The starting design is an antibody Fv that sits across helices and loops of its target, a SnoaL-like polyketide cyclase from Chitinophaga. Nothing here is measured: all structures and outcomes come from a structure prediction model.

Target: MNKEIVKRFNEAFLEKGDLQAFDEIISPDFINHTAMPGISKGKDGILQLYRDVIQPALPDLRIEIYDMIAEGDTVVTRKAIIGTLHAPFMGMPGNGQQVIIPTIDIVKLKDGKYMEHWAERHIQQASI

Starting design: VH: EVKLVESGGDLVKPGGSLKLSCAASGFTFSNYAMSWVRQTPDKRLEWVATIYQNSKITYYPDSVKGRFTISRDNAKNTLYLQIDSLKSEDTAIYFCARDKNNTVMDYWGQGTSVTVSS VL: DIVMTQSPATLSVTPGDRVSLSCRASQTVGMWLHWYQQKSHESPRLLIKFVSESASGIPSRFSGSGSGSDFTLSINSVEPEDVGVYYCQNRRPSSGTFGGGTKLEIK

Co-folded model of the target and the binder:
Amino acid sequence: MNKEIVKRFNEAFLEKGDLQAFDEIISPDFINHTAMPGISKGKDGILQLYRDVIQPALPDLRIEIYDMIAEGDTVVTRKAIIGTLHAPFMGMPGNGQQVIIPTIDIVKLKDGKYMEHWAERHIQQASI
Amino acid sequence: EVKLVESGGDLVKPGGSLKLSCAASGFTFSNYAMSWVRQTPDKRLEWVATIYQNSKITYYPDSVKGRFTISRDNAKNTLYLQIDSLKSEDTAIYFCARDKNNTVMDYWGQGTSVTVSS
Amino acid sequence: DIVMTQSPATLSVTPGDRVSLSCRASQTVGMWLHWYQQKSHESPRLLIKFVSESASGIPSRFSGSGSGSDFTLSINSVEPEDVGVYYCQNRRPSSGTFGGGTKLEIK
């Protein structure tokens, strides 16, 4: 159940930009604990980050999920963000190179909605 | 004030070549991707080329790939479109467009007319 | 290849009417859907971006909605200056497919 919701967020929203999936999955009370400086920790901040930062930098972004571990209301996902880097992103210059960005994120859900999120990324895997 | 001015449209014969230009002003040209979109006589709009800020990344639809070459000179704030092996179906008004982050064409020029006729 | 289908092809209305223009994609396009207005003898003008966000300087009578593959541009009270052709576009790095357009006319 919770794993399928996390999979849908990655496939429908992150890969395809499906705003309906975003609105259904992200709680109005959502908190992103690892939000970048200058980005809202709330629901609007995730959309701002995705549309104004991630997608311009990685317009062909795909997600490969390697592991998903669920316990109670918590889902941990080990994945990679994969794409062609078109603009500067997380200290990497955007020169049209292929990048793989290993990511581990943690989501807490309630009633099938994202309530809290943490993520760590391994930036050094990217090509310069 | 953002301003895009296309030029270089002409009447040309099939098999010929033509180079279009777009002069940009009112914004930092080198910070934006740029695109060409054409409008055929039946009023259909067709995207035909995009070039990123650093000139290293370009995209074309299959219909023009190999015949169209987009380029830019950031020092001159100018976008170009080289059109080779012209065909009658290339007859159109060619617009240059500012392509904010390659996600939306937020500003368009007035267009330049290309007619391919025997 | 994504096909963008707009309907109706022509819409004849009276000033003050509320109208809706339809755009359907052959597959899911997400938020990467924009609307442009082209008046006679002018270049296209960005009207609505990312499904529902107004571009700068666009009157509030214009609004966008929809999701997935079905999208609508609404004009809640048509004015005479709104005459023109309206295009939807799916914009991705390797594609920029436009619909065939809806011509808006005043009776």

Numbering runs sequentially along each chain, not by an antibody scheme. The light chain covers the helical side, with Met31 and Trp32 against target Tyr50, and Phe50 and Glu53 meeting target Arg51. Heavy-chain Tyr52, Ile57 and Tyr59 gather around target His86. A script picks the swaps, and each mutant is built on and compared with the best design so far, the baseline.

## Mutant 1: heavy-chain Ile57Ser and Tyr59Asn, light-chain Trp32Thr

Heavy-chain Ile57 touches target His86 and Gly96, heavy-chain Tyr59 hydrogen-bonds to His86, and light-chain Trp32 lies against target Tyr50 and Gln55. Think of these swaps as a large downgrade to predicted binding. The model finds no reliable pose. Shrinking three large side chains probably removes too much contact surface, though none can be blamed alone.

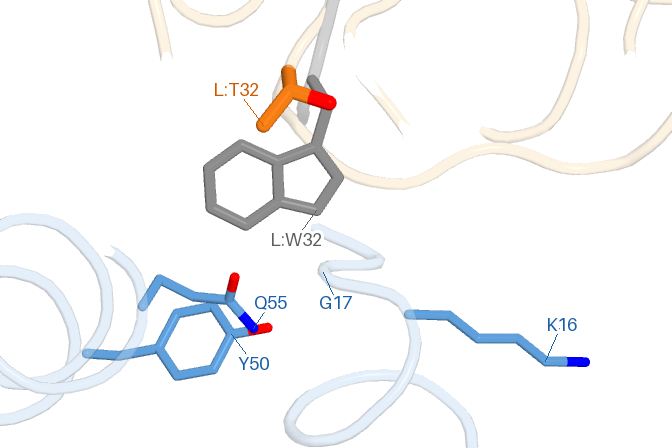
Light-chain Trp32Thr, laid onto the earlier pose, with the old side chain gray, the new one orange, and target Lys16, Gly17, Tyr50 and Gln55 blue. Only one of the repeated predictions is pictured each time, with dashes for its possible hydrogen bonds; the text goes by what most predictions agree on, which may be fewer bonds.

## Mutant 2: light-chain Pro93Arg

Pro93, in CDR-L3, rests on target Pro59. Arginine may make the binder more potent than the baseline, by this prediction, and is carried forward. It lies against target Asp60, where opposite charges plausibly help. Meanwhile heavy-chain Ile57 reaches target Asn95, and heavy-chain Tyr52 loses its hydrogen bond to target His86.

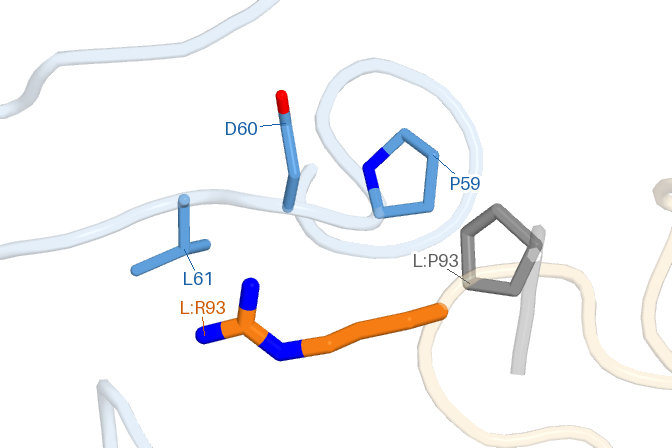
Light-chain Pro93Arg beside target Pro59, Asp60 and Leu61.

## Mutant 3: light-chain Arg92Trp

Arg92 hydrogen-bonds to the backbone of target Glu15 and leans on target Lys16. The tryptophan mutant gives a predicted affinity loss. The Lys16 contact survives but the hydrogen bond goes, probably because a rigid indole cannot place a donor where the long, flexible arginine can.

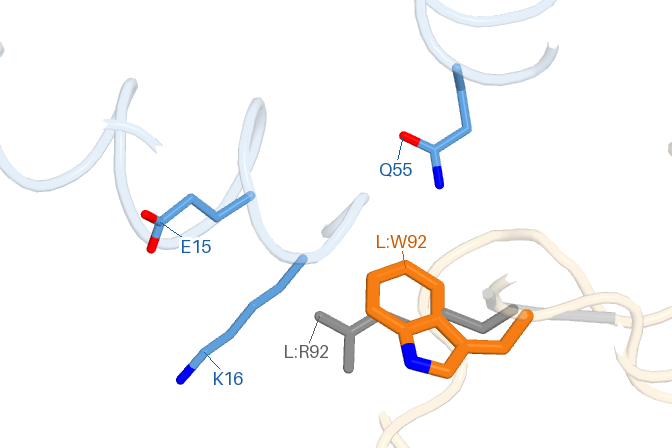
Light-chain Arg92Trp with target Glu15, Lys16 and Gln55.

## Mutant 4: light-chain Met31Phe, Trp32Phe and Arg93Pro

Met31 nestles among target Gly17, Leu19, Leu47, Tyr50 and Arg51, with a backbone hydrogen bond to Gly17. Light-chain Trp32 touches target Tyr50 and Gln55, and Arg93 touches target Asp60. In summary, the trio is a large predicted setback. No trustworthy pose emerges. The phenylalanines may fit poorly, but their effect is mixed with that of undoing the arginine swap.

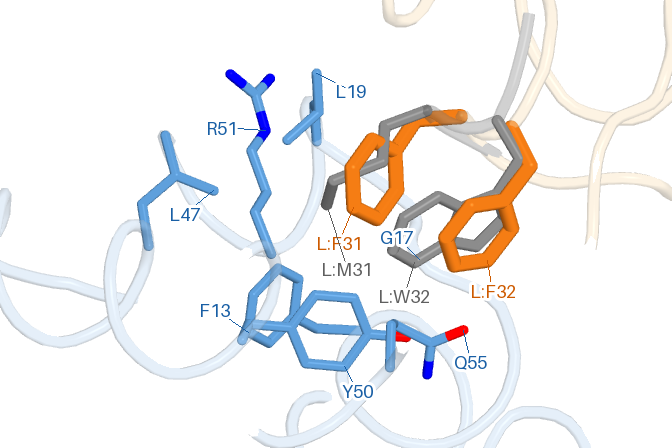
Light-chain Met31Phe and Trp32Phe with target Phe13, Gly17, Leu19, Leu47, Tyr50, Arg51 and Gln55.

## Mutant 5: light-chain Ser94Asn

Ser94 only grazes target Pro59 and His86. The calculations indicate that asparagine favors complex formation, so it joins the baseline. It packs against Pro59 and hydrogen-bonds to His86, suggesting that the longer amide spans a gap serine leaves open. Light-chain Met31 also picks up target Phe13.

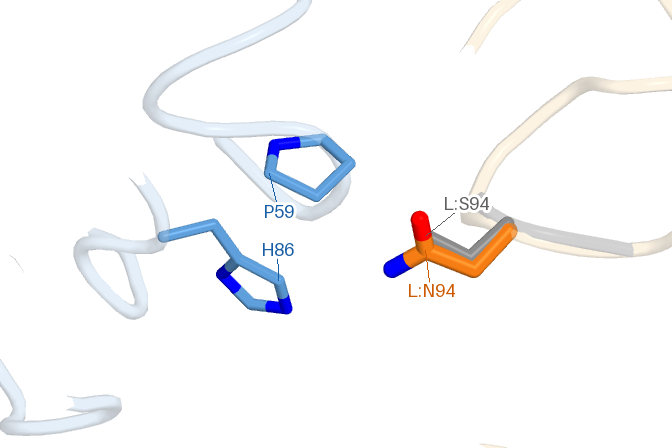
Light-chain Ser94Asn with target Pro59 and His86.

## Mutant 6: light-chain Trp32Tyr

In this baseline, Trp32 covers target Tyr50, Arg51 and Gln55. Think of tyrosine here as a major downgrade to modelled binding. Of those contacts it keeps only Gln55, while light-chain Met31 loses target Phe13 and heavy-chain Ile57 loses target Asn95. The site seems to need the breadth of the indole, which a single aromatic ring cannot supply.

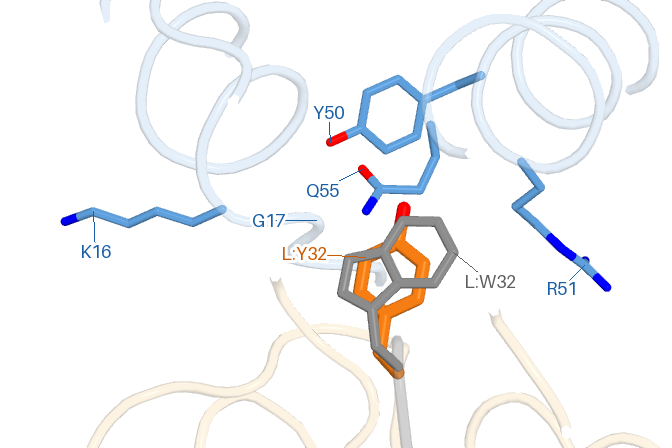
Light-chain Trp32Tyr with target Lys16, Gly17, Tyr50, Arg51 and Gln55.

## Mutant 7: light-chain Phe50His

Phe50, in CDR-L2, lies against target Arg51. Histidine is predicted to leave the binder far less potent. It still touches Arg51, although light-chain Met31 slips off target Phe13. A likely reason is that the smaller, more polar imidazole makes a poorer cation-pi partner for arginine.

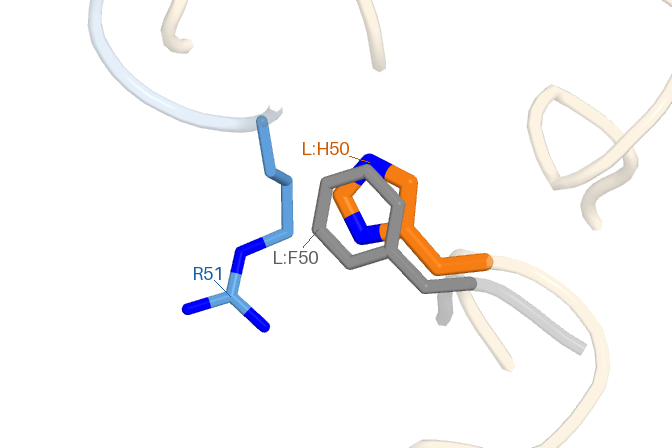
Light-chain Phe50His next to target Arg51.

## Mutant 8: heavy-chain Tyr59His, light-chain Phe50Trp and Asn94Tyr

Heavy-chain Tyr59 and light-chain Asn94 both hydrogen-bond to target His86. Asn94 also touches target Pro59, and light-chain Phe50 meets target Arg51. This mutant gives a predicted affinity gain, and all three swaps enter the baseline.

Heavy-chain His59 keeps the His86 bond. Light-chain Trp50 spans target Arg51 and Gln55, while light-chain Tyr94 covers target Pro59, Asp60 and His86 and hydrogen-bonds to Asp60. CDR-H3 gains hydrogen bonds too, from heavy-chain Asn101 to target Asp52 and the Arg51 backbone, and from heavy-chain Asn102 to the backbone of target Pro56. The larger light-chain rings plausibly fill the interface better, but this mutant cannot apportion the credit.

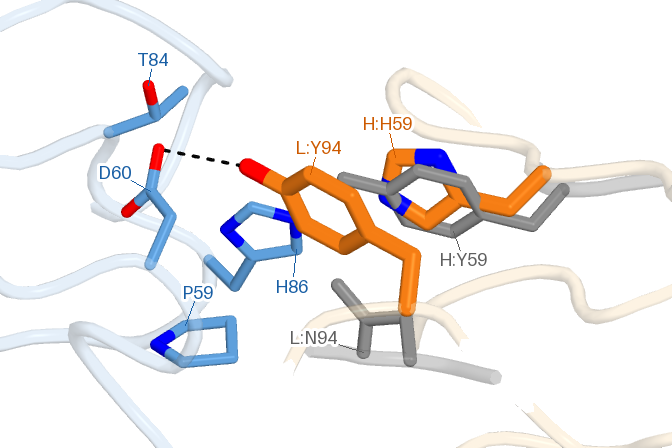
Light-chain Asn94Tyr and heavy-chain Tyr59His with target Pro59, Asp60, Thr84 and His86.

## Mutant 9: light-chain Arg92Trp

On the updated baseline, Arg92 still holds the target's Glu15 backbone and touches Lys16. The summary for tryptophan this time is a large computed setback. Again it keeps only the Lys16 contact. Light-chain Arg93 gains a hydrogen bond to the backbone of target Leu61, but light-chain Trp32 loses one to target Gln55, and CDR-H3 loses contacts with target Arg51 and Pro56. The disturbance appears to spread beyond the swapped residue.

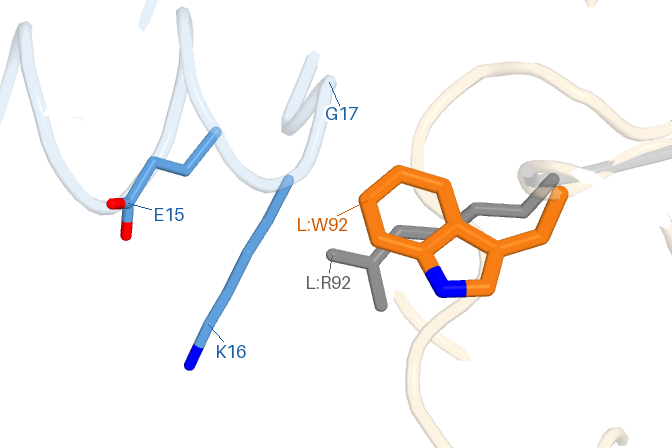
Light-chain Arg92Trp with target Glu15, Lys16 and Gly17.

## Mutant 10: heavy-chain Tyr52His and Asn101Ser, light-chain Thr28Val

Heavy-chain Tyr52 touches target His86, heavy-chain Asn101 bonds to target Arg51 and Asp52, and light-chain Thr28 touches target Lys16. The calculations indicate that these swaps strongly disfavor complex formation. The new histidine keeps its contact, but the serine and valine scarcely reach the target. Heavy-chain Asn54 and Lys56 lose contacts on the target's Gly94 and Asn95 loop, though light-chain Tyr94 gains a bond to the backbone of target Pro56. Several losses may be adding up.

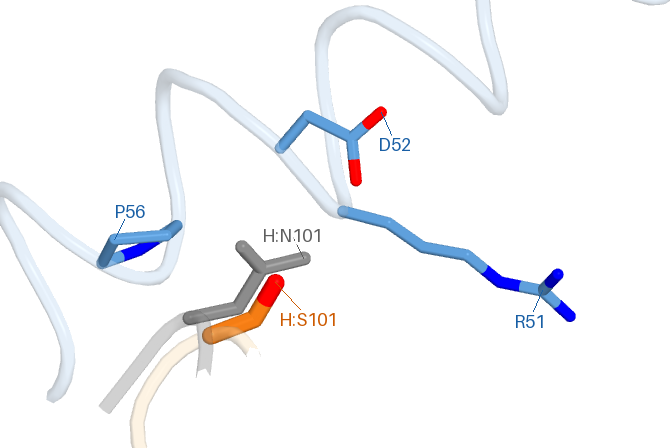
Heavy-chain Asn101Ser with target Arg51, Asp52 and Pro56.

## Mutant 11: heavy-chain Asn101Thr

Here Asn101, with its hydrogen bonds to target Asp52 and the Arg51 backbone, changes alone. Think of threonine as a steep downgrade to expected binding. It makes neither bond and only brushes target Pro56, against which heavy-chain Asn102 stops packing. Threonine branches close to the backbone, so it may distort this loop.

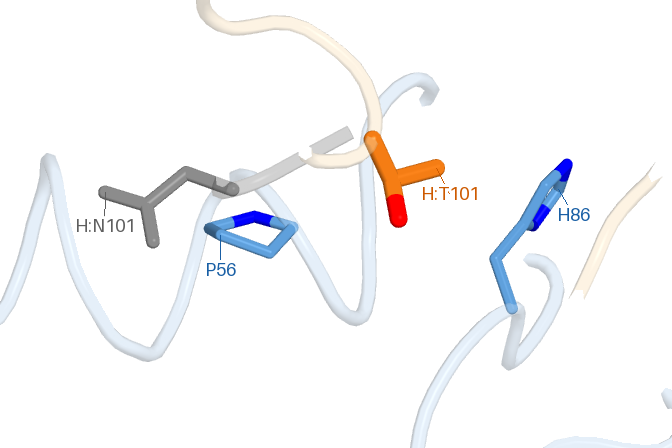
Heavy-chain Asn101Thr, with the old binder laid onto the new pose, near target Pro56 and His86.

## Mutant 12: light-chain Val29Tyr

Val29 makes only glancing contact with target Lys16. The model suggests tyrosine may render the binder less potent. The ring adds no contact, while heavy-chain Asn101 loses its hydrogen bonds and heavy-chain Lys56 leaves target Asn95. Local contacts don't explain the result, though the extra bulk might shift CDR-L1.

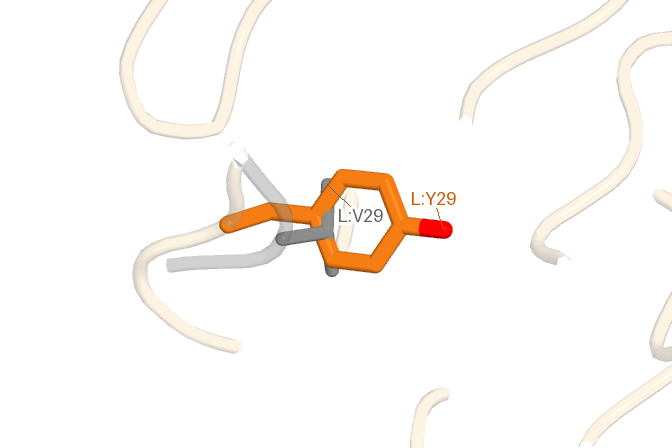
Light-chain Val29Tyr, with no target residue close enough to draw.

## Mutant 13: light-chain Glu53Gln

Glu53 forms a salt bridge with target Arg51. The glutamine mutant gives a large loss of predicted affinity, and the model cannot place it with confidence. Glutamine is nearly the same size and shape as glutamate, so the negative charge is very likely what matters.

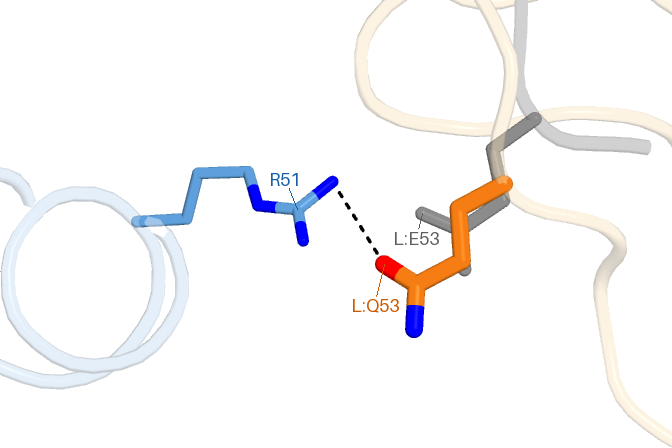
Light-chain Glu53Gln with target Arg51.

## Mutant 14: heavy-chain Asn101Gly

This swap strips the side chain from Asn101, the partner of target Arg51 and Asp52. In summary, it is predicted to be about neutral, and the baseline keeps asparagine. Glycine merely skims target Gln55 and Pro56, and heavy-chain Lys56 loses target Asn95.

So the asparagine's hydrogen bonds look dispensable. Glycine and asparagine both tolerate backbone angles that threonine resists, which makes loop shape a better explanation for this position. It could also apply to serine, which appears only in combination.

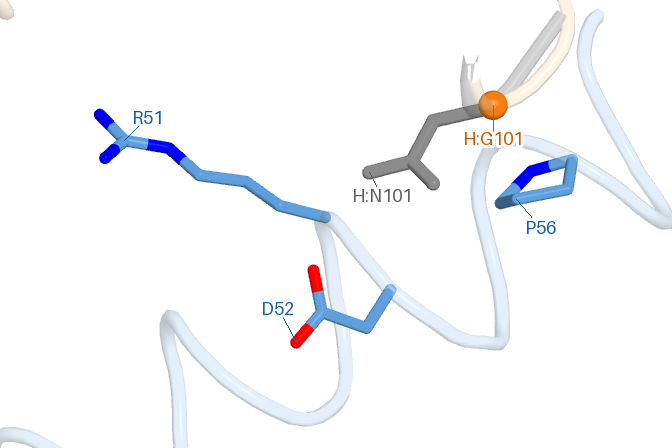
Heavy-chain Asn101Gly with target Arg51, Asp52 and Pro56.

## Mutant 15: heavy-chain His59Tyr, light-chain Arg92Trp and Tyr94Asn

Heavy-chain His59 bonds to target His86, light-chain Arg92 bonds to the target's Glu15 backbone, and light-chain Tyr94 covers target Pro59, Asp60 and His86. The calculations indicate that this set strongly disfavors complex formation. Heavy-chain Tyr59 retains the His86 bond, but light-chain Trp92 only packs against target Glu15 and Lys16, and light-chain Asn94 keeps just Pro59. Arg92Trp is unfavorable alone, so it probably contributes, and the cost of the two reversions stays unclear.

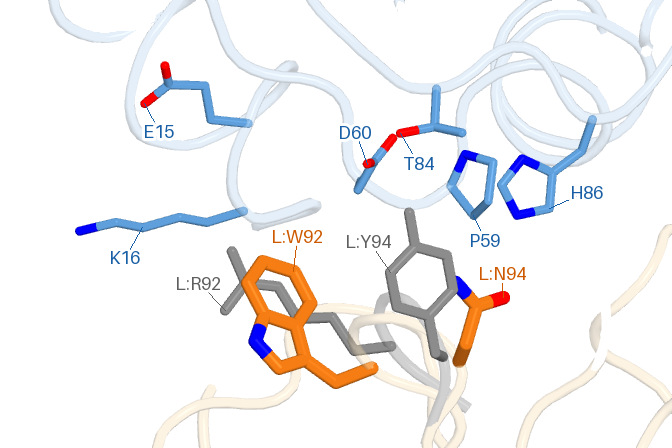
Light-chain Tyr94Asn and Arg92Trp with target Glu15, Lys16, Pro59, Asp60, Thr84 and His86.

## Mutant 16: light-chain Tyr94Lys

Tyr94 lies across target Pro59, Asp60 and His86 and hydrogen-bonds to Asp60. Lysine is expected to make the binder much less potent. It touches Pro59 and His86 but misses Asp60 despite the complementary charge. Heavy-chain His59 loses its His86 bond, and CDR-H3 loosens as well. A rigid ring with a polar tip probably organizes this patch better than a flexible chain does.

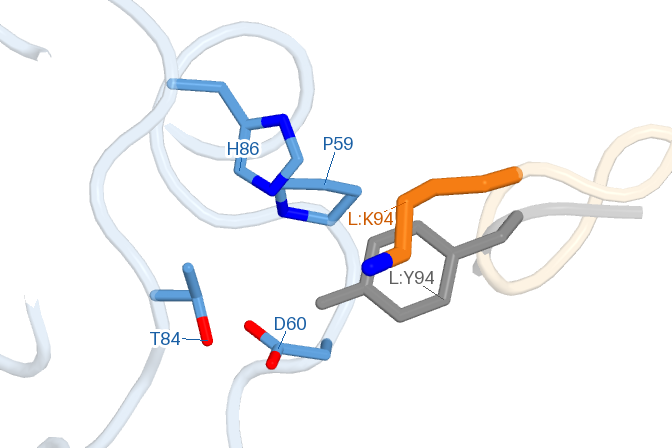
Light-chain Tyr94Lys with target Pro59, Asp60, Thr84 and His86.

## Mutant 17: light-chain Arg92Gln

Arg92 runs along target Lys16 and bonds to the Glu15 backbone. The glutamine mutant shows a predicted affinity loss. It forms no such bond and hardly reaches Lys16, and heavy-chain Lys56 again leaves target Asn95. Glutamine can donate hydrogen bonds, so the missing ingredient is probably arginine's length, its charge, or both.

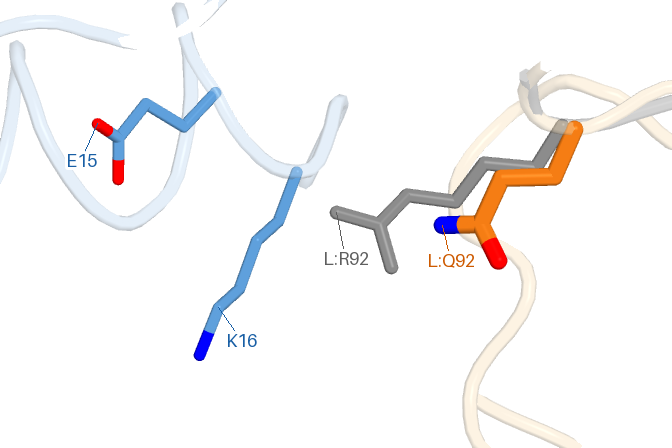
Light-chain Arg92Gln with target Glu15 and Lys16.

## The final design and what the target wants

Mutant 8 is the best design overall and is predicted to bind far better than the start. It carries heavy-chain Tyr59His and light-chain Phe50Trp, Pro93Arg and Ser94Tyr, the last by way of asparagine.

Final design: VH: EVKLVESGGDLVKPGGSLKLSCAASGFTFSNYAMSWVRQTPDKRLEWVATIYQNSKITHYPDSVKGRFTISRDNAKNTLYLQIDSLKSEDTAIYFCARDKNNTVMDYWGQGTSVTVSS VL: DIVMTQSPATLSVTPGDRVSLSCRASQTVGMWLHWYQQKSHESPRLLIKWVSESASGIPSRFSGSGSGSDFTLSINSVEPEDVGVYYCQNRRRYSGTFGGGTKLEIK

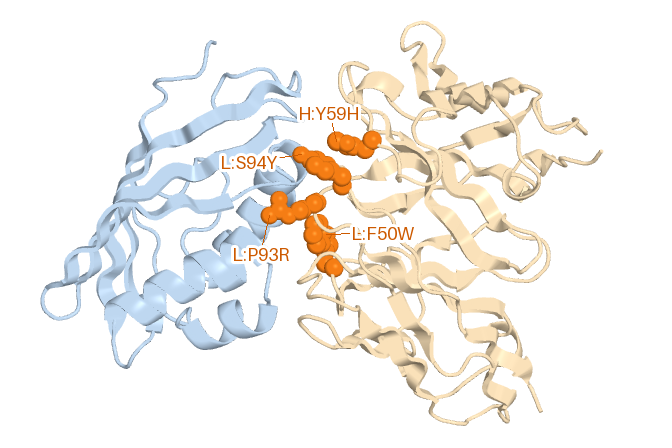
The final complex, with the target pale blue, the binder pale orange, and side chains that differ from the start as orange spheres.

The predictions favor a light chain that presents broad aromatic faces to the target helix bearing Tyr50, Arg51 and Gln55. That means tryptophan at 32 and tryptophan or phenylalanine at 50, with a negative charge at 53 to pair with target Arg51. Light-chain Met31 fills the neighboring hydrophobic patch, though it is never tested alone. In CDR-L3, the model prefers arginine at 92 to reach the target's Glu15 backbone, arginine at 93 beside target Asp60, and tyrosine at 94 across target Pro59, Asp60 and His86.

On the heavy chain, the favored design surrounds target His86 with Tyr52, Ile57 and a hydrogen-bonding ring at 59, and position 101 accepts asparagine or glycine. The predictions argue against threonine at that position. On the light chain, they argue against tyrosine at 32, histidine at 50, a neutral residue at 53, added bulk at 29, tryptophan or glutamine at 92, and lysine at 94.